Interviewer: The target is a DUF721 domain-containing protein from Comamonadaceae.

Target sequence: MNRRQTPFTLQQAADESPTLAGLMARARDADLRLKAVEDLIPAGMRAGIQAGPAEGSDWCLLVNGSAAAAKLRQLGPMLVTRLRARGWDVATIRIKVRGQPR

Starting minibinder: DRLRELIRLLIEMAKWQRRLNARLRSWYGPDDDDDDGDESRRRYRKPVRELNEAFRPEYGEILRRIEEEIERRRR

In silico complex, binder last:
Amino acid sequence: MNRRQTPFTLQQAADESPTLAGLMARARDADLRLKAVEDLIPAGMRAGIQAGPAEGSDWCLLVNGSAAAAKLRQLGPMLVTRLRARGWDVATIRIKVRGQPR
Amino acid sequence: DRLRELIRLLIEMAKWQRRLNARLRSWYGPDDDDDDGDESRRRYRKPVRELNEAFRPEYGEILRRIEEEIERRRR
Repeated sequence: MNRRQTPFTLQQAADESPTLAGLMARARDADLRLKAVEDLIPAGMRAGIQAGPAEGSDWCLLVNGSAAAAKLRQLGPMLVTRLRARGWDVATIRIKVRGQPR
Repeated sequence: DRLRELIRLLIEMAKWQRRLNARLRSWYGPDDDDDDGDESRRRYRKPVRELNEAFRPEYGEILRRIEEEIERRRR
């Protein structure tokens, strides 16, 4: 996997801001969790799913539309099992239906 | 060359700020659930302000370097 240097300016901002560093770490963790379970999600649904934040043992997934949310909730126990097998402390996956931008 | 690099840095930093802002809006912005509206706004305001404040001095630094490079080329 090829590494890319981020600009020094962004890295300096992250180094000097615990909030920015924390947000970047949470975003990366969310992306890694979704990557770990994406093969369990039907390919047609993946484009409408975003990784959300983790709060304690709850992990949030954002999805467009109630029909996709219902299907994703049915997959929840399987996703939790996969995440635990990969080392994440996940008890529940919460599904949030994303609001439409104006 | 140096001016081009500074302009690329400015563009890359703006792209990163836009990506992080969009993620915060997705995570904490409004959704279709009735009971999340006011909490989502409260959760959203502080991280967005802190994100923007972290980037603001970096834009100022890059702009100063661009002005210095332009002035150097006029000499």

Designer: Every structure here is modeled, and every binding effect is predicted rather than measured.

Interviewer: What does asparagine do in place of the binder's Arg43, which grazes target Glu55 from helix 2?

Designer: Predicted affinity holds steady, so the starting design remains the running best. Asparagine finds no lasting partner, suggesting that contact matters little.

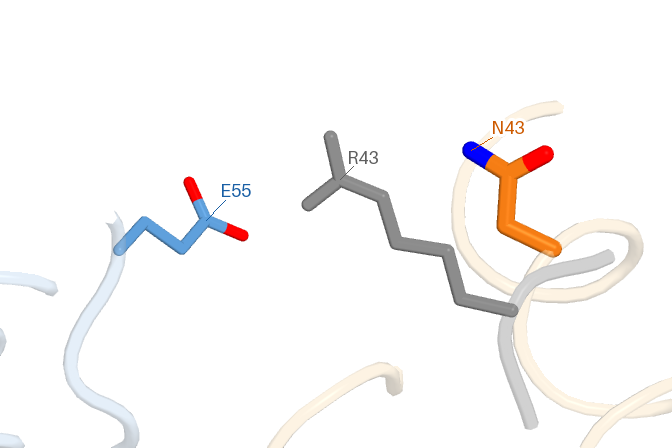
Asparagine (orange) in place of Arg43 (gray), with target Glu55 (blue). These views use one predicted model apiece and draw its polar contacts as dashes; a bond that most other predictions lack is treated as absent in the text.

Interviewer: In helix 1, how about tyrosine in place of Leu20 and asparagine in place of Arg23?

Designer: The leucine brushes the target's own Leu20; the arginine hydrogen-bonds to target Ala27's backbone and salt-bridges target Asp31. Predicted binding is weaker, with no reliable pose. Asparagine cannot keep the salt bridge, though tyrosine's bulk may also matter.

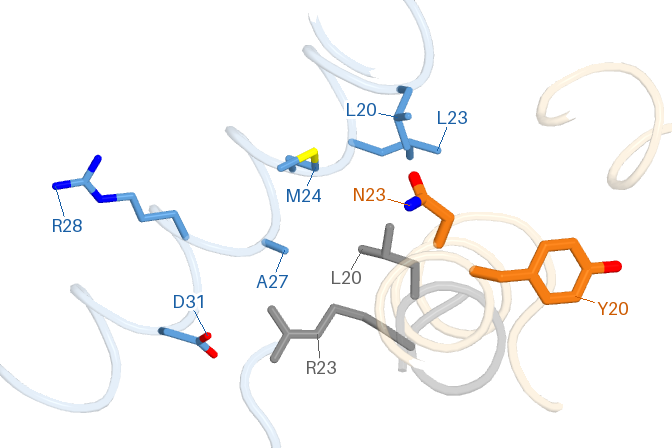
Binder Tyr20 and Asn23 overlaid on the earlier pose, with target Leu20, Ala27 and Asp31.

Interviewer: And in helix 2, tyrosine in place of Phe55 with glutamine in place of Glu58?

Designer: Phe55 contacts target Leu10 and Leu20; Glu58 meets target Ala13, near the like-charged Glu16. Predicted affinity barely moves. Tyrosine keeps the packing, and glutamine hydrogen-bonds to target Glu16 without evident benefit.

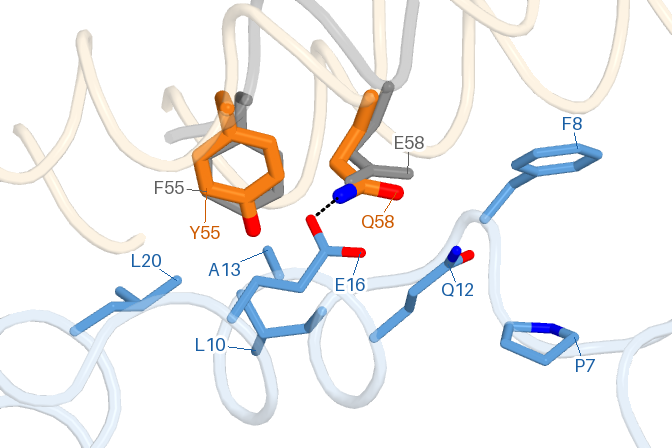
Binder mutations Tyr55 and Gln58, with target Leu10, Ala13, Glu16 and Leu20.

Interviewer: What about tyrosine in place of that Glu58, plus arginine in place of nearby Ile62, which lacks steady contacts?

Designer: Expected affinity is similar. Tyrosine reaches target Pro7, Ala13 and Glu16; arginine meets target Phe8 and Pro7's backbone. Extra contacts evidently don't guarantee improvement.

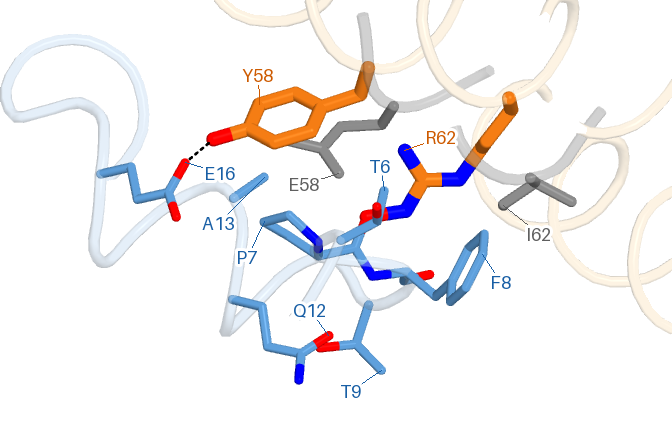
Binder mutations Tyr58 and Arg62, with target Pro7, Phe8 and Glu16.

Interviewer: This step puts threonine in place of Glu12 and Ile62, and proline in place of Ser26 and Arg43. What happens?

Designer: Only Ser26, in helix 1, is firmly engaged, hydrogen-bonding to target Gln50 and Arg98. Predicted affinity falls, and the pose becomes uncertain. A proline in each helix probably disturbs the fold.

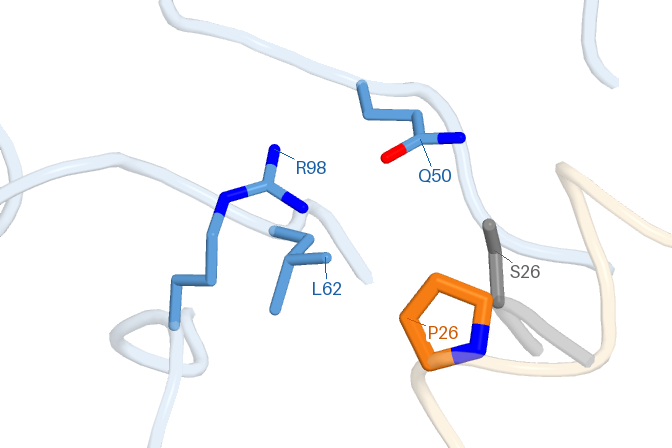
Proline in place of Ser26, with target Gln50 and Arg98.

Interviewer: And glutamate in place of the loop's unengaged Asp36, with lysine in place of Glu50, which hydrogen-bonds to target Thr19 from helix 2?

Designer: Predicted binding is comparable. Glutamate stays free and lysine merely skims Thr19, so that bond looks dispensable.

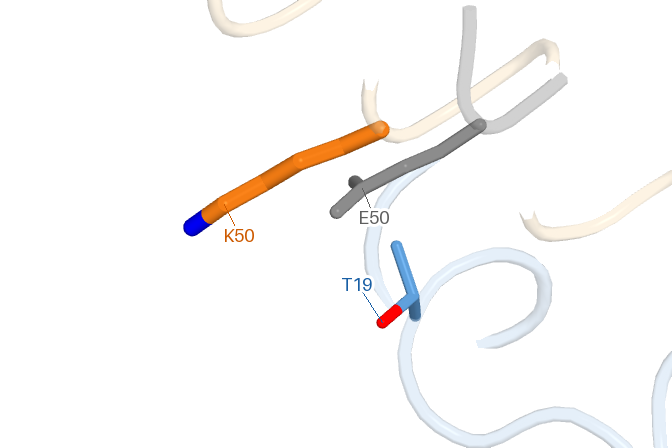
Lysine in place of Glu50, with target Thr19.

Interviewer: The binder's loop residue Asp31 rests against target Lys96. What does glycine in its place do?

Designer: Little changes in predicted affinity. Glycine only brushes target Lys96, Val97 and Gly99, suggesting the side chain contributes little.

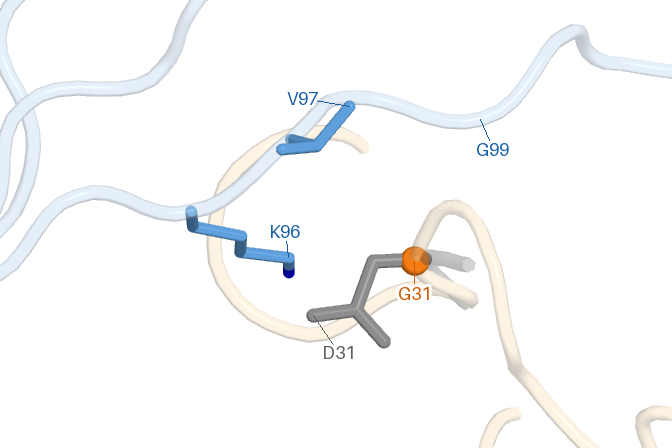
Glycine in place of binder Asp31, with target Lys96, Val97 and Gly99.

Interviewer: And tyrosine in place of that Asp31, with glutamine in place of the unengaged Ile62?

Designer: Predicted affinity stays level. Glutamine remains free, while tyrosine contacts target Leu62, Lys96 and Val97. Binder Trp27 loses its backbone bond to Lys96, possibly offsetting that packing.

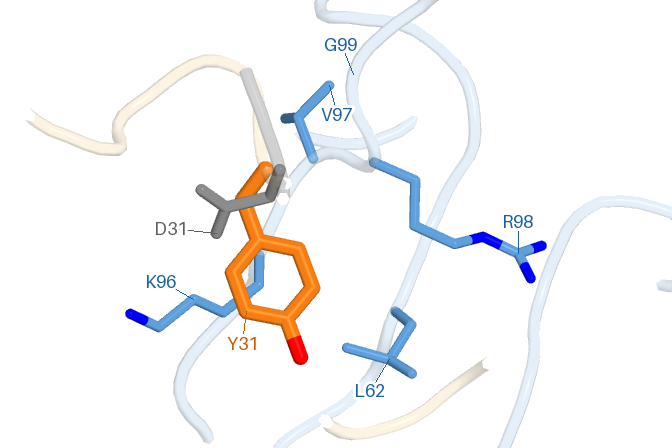
Tyrosine in place of binder Asp31, with target Leu62, Lys96 and Val97.

Interviewer: What of serine in place of Glu5 and alanine in place of Leu9, helix 1 residues without steady contacts?

Designer: Predicted affinity rises, and this replaces the starting design as the running best. Ala9 meets target Phe8, binder Met13 reaches target Ala13, and binder Glu58 salt-bridges target Arg4. Smaller side chains may let the target's N-terminal region approach.

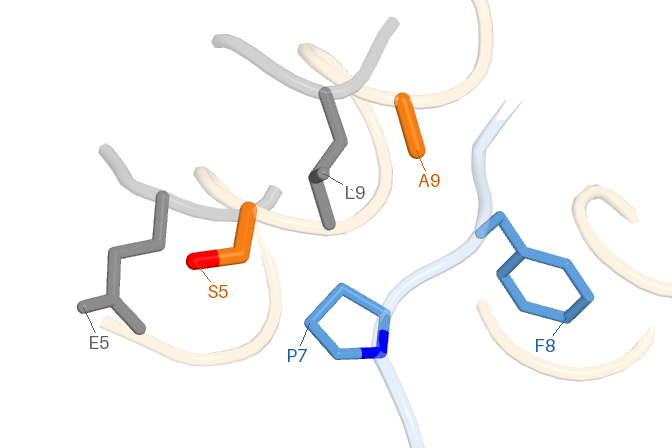
Binder mutations Ser5 and Ala9, with target Pro7 and Phe8.

Interviewer: From there, how about tryptophan in place of Ala9 and threonine in place of Trp27?

Designer: Ala9 touches target Phe8. Trp27, late in helix 1, nestles among target Arg26, Ala27, Ala30, Gly52 and Pro53, hydrogen-bonding to Ala51's backbone. Predicted binding is far weaker, without a dependable pose. Threonine probably cannot fill that pocket, and tryptophan may crowd Phe8.

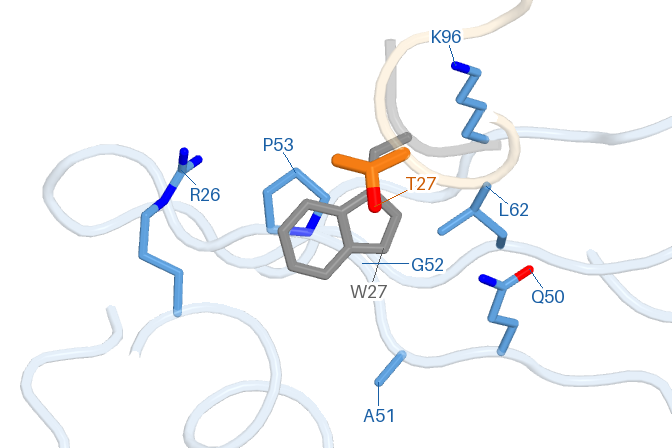
Threonine in place of Trp27, overlaid on the earlier pose, with target Arg26, Gly52 and Pro53.

Interviewer: And lysine in place of Leu6 and Tyr28, glutamine in place of Leu51, and phenylalanine in place of Arg65?

Designer: In helix 1, Leu6 grazes target Phe8 and Tyr28 hydrogen-bonds to target Arg26. In helix 2, Leu51 skims target Leu20 and Leu23, while Arg65 engages target Arg4 and Phe8. Predicted affinity falls sharply. No convincing pose emerges; losing hydrophobic side chains may undermine both fold and interface.

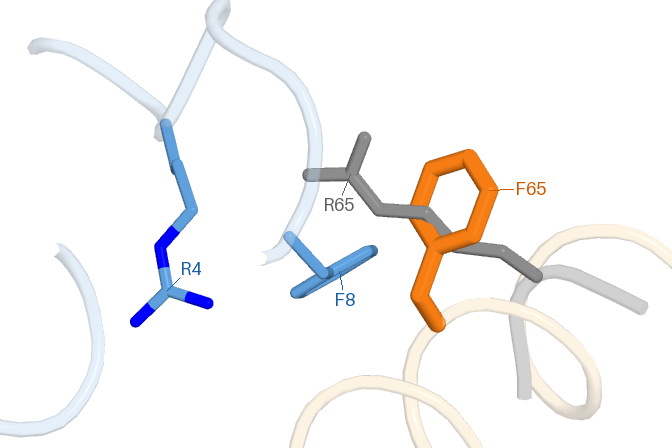
Phenylalanine in place of Arg65, overlaid on the earlier pose, with target Arg4 and Phe8.

Interviewer: What about methionine in place of binder Leu20, arginine in place of Glu50 and Glu61, and leucine in place of Ile62?

Designer: Leu20 brushes target Leu10 and Leu20. Along helix 2, Glu50 contacts target Thr19, and the other two contact target Phe8. Together these mutations are expected to enhance affinity, and all carry forward. Met20 reaches target Ala27, Arg50 retains target Thr19, Leu62 meets target Thr9, and Arg61 salt-bridges target Glu16. That charge pairing plausibly helps, but no mutation is isolated.

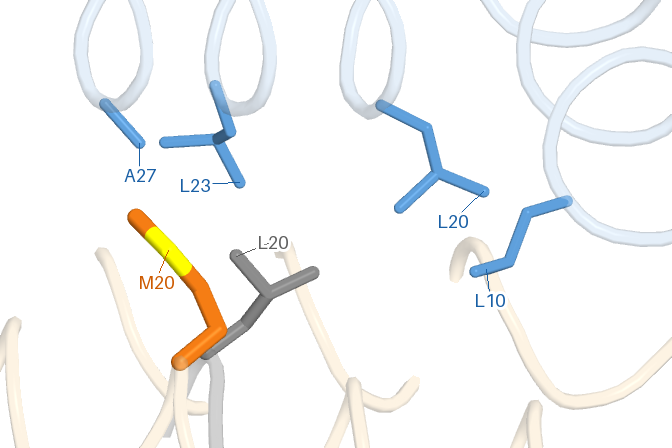
Methionine in place of binder Leu20, with target Leu23 and Ala27.

Interviewer: And aspartate in place of Glu58, beside target Ala13 and Glu16, with glutamine in place of Arg65, now grazing target Phe8?

Designer: Predicted binding weakens, so neither is kept. The contacts look alike and don't explain it.

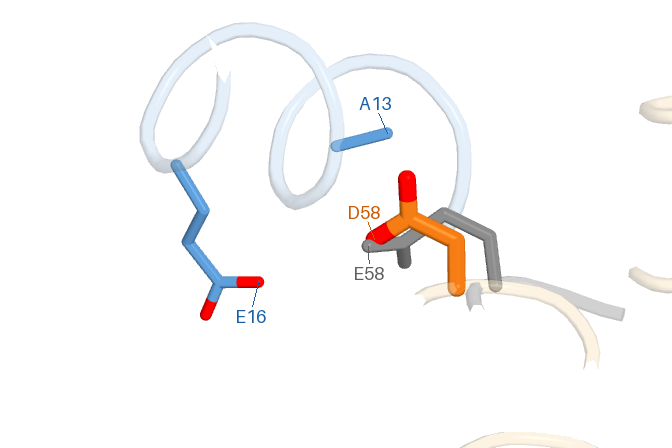
Aspartate in place of Glu58, with target Ala13 and Glu16.

Interviewer: How about glutamine in place of Glu12, aspartate in place of Leu51, valine in place of Ala54, and tyrosine in place of Arg61?

Designer: Glu12 touches target Pro7, Leu51 target Leu23, and Ala54 target Thr19 and Leu20; Arg61 holds its salt bridge. This step is expected to reduce affinity greatly, and its pose is unresolved. Burying a charge, crowding the helix or losing the bridge could each contribute.

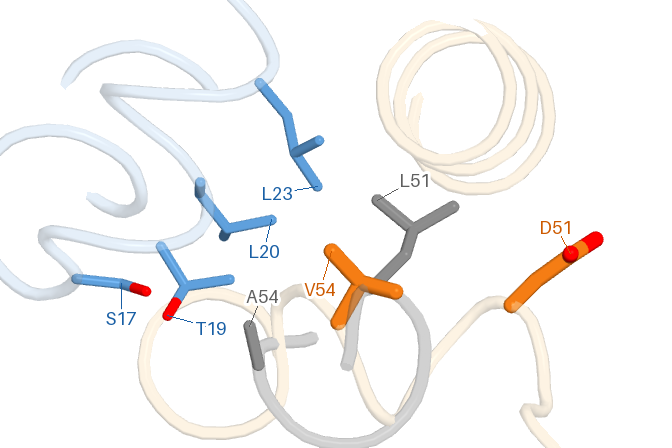
Binder Asp51 and Val54 overlaid on the earlier pose, with target Thr19, Leu20 and Leu23.

Interviewer: What does alanine do in place of Ser26, which hydrogen-bonds to target Gln50 and, through its backbone, Lys96?

Designer: Predicted affinity is essentially unchanged, and serine stays. Only the backbone bond survives, so the hydroxyl seems optional.

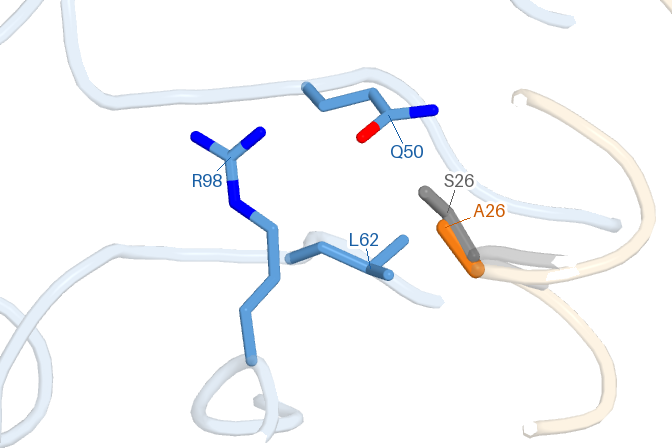
Alanine in place of Ser26, with target Gln50 and Arg98.

Interviewer: And phenylalanine in place of Tyr28, hydrogen-bonded to target Arg26, with isoleucine in place of Leu51, against target Leu23?

Designer: Predicted affinity falls. Phenylalanine loses the bond and just brushes target Lys96. Isoleucine contacts target Leu20 and Leu23, but binder Ala54 leaves target Thr19. Either mutation could be responsible.

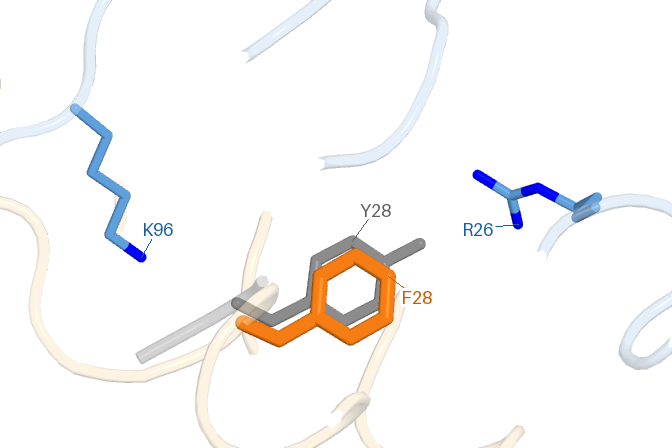
Phenylalanine in place of Tyr28, with target Arg26 and Lys96.

Interviewer: In helix 1, what about tyrosine in place of the unengaged Arg2, and aspartate in place of Glu12, which touches target Pro7?

Designer: Predicted binding is stronger, giving a new running best. Tyrosine lies against target Gln5 and Thr6, hydrogen-bonding to Thr6's backbone, while aspartate grazes target Leu10. The added N-terminal contacts may explain the pair's gain.

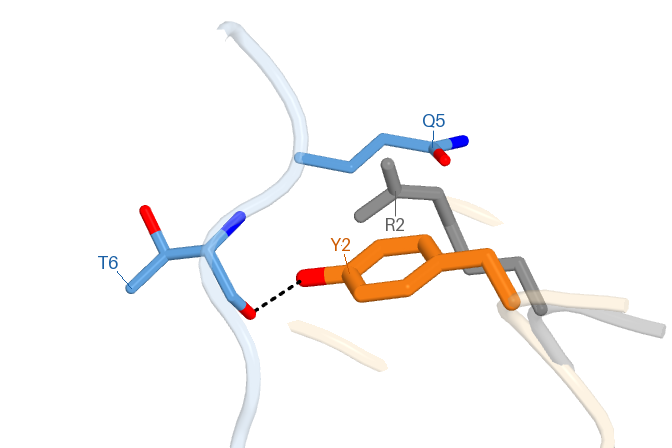
Tyrosine in place of Arg2, with the old binder overlaid on the new pose beside target Gln5 and Thr6.

Interviewer: And leucine in place of Met13, which contacts target Phe8 and Leu10 from helix 1?

Designer: Predicted affinity rises, and the mutation is kept. Leucine retains Leu10. Binder Ser5 now meets target Pro7 and Phe8, bonding to Phe8's backbone, while binder Tyr2 releases target Thr6 and binder Ala9 releases Phe8. The shorter side chain may let that target loop resettle.

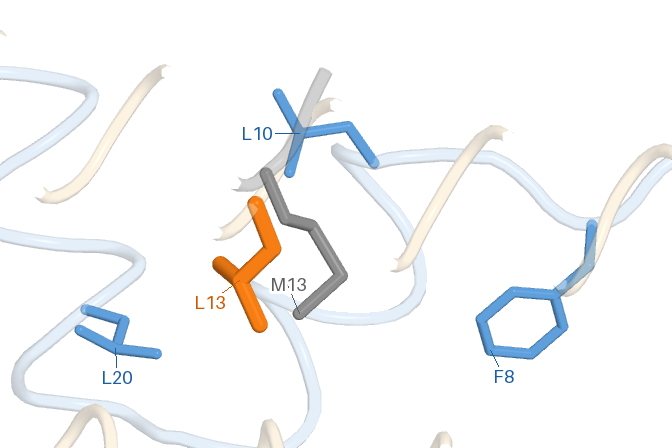
Leucine in place of Met13, with target Phe8, Leu10 and Leu20.

Interviewer: Which design is best overall?

Designer: That one, with far stronger predicted binding than the start and a confidently modeled interface: DYLRSLIRALIDLAKWQRRMNARLRSWYGPDDDDDDGDESRRRYRKPVRRLNEAFRPEYGRLLRRIEEEIERRRR

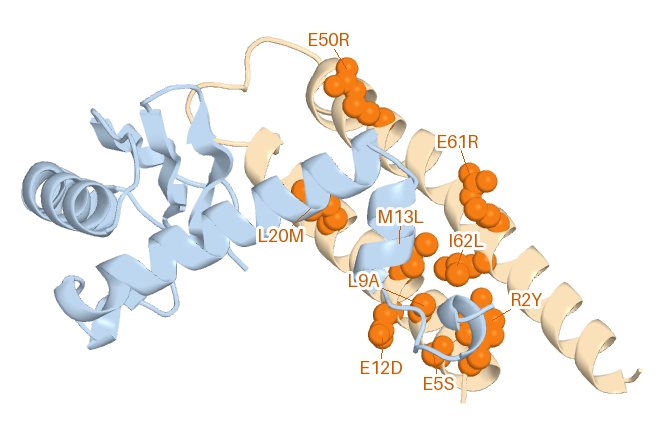
The final complex, with the target pale blue, the binder pale orange and mutated side chains as orange spheres.

Interviewer: What does this target want from a binder?

Designer: The predictions favor hydrophobic Leu13, Trp16, Met20, Leu51 and a small Ala54 against target Leu10, Leu20, Leu23 and their neighbors, plus Trp27 in the pocket by target Gly52 and Pro53. Around these, they favor Arg23 facing target Asp31, Arg61 facing target Glu16, small residues at binder positions 5 and 9 near target Phe8, and tyrosines at 2 and 28. Most of this evidence comes from combined mutations.

The binder's loop positions 31 and 36 appear tolerant. The predictions argue against helical prolines, polar residues at position 51, bulk at position 9, and shrinking Arg23 or Trp27.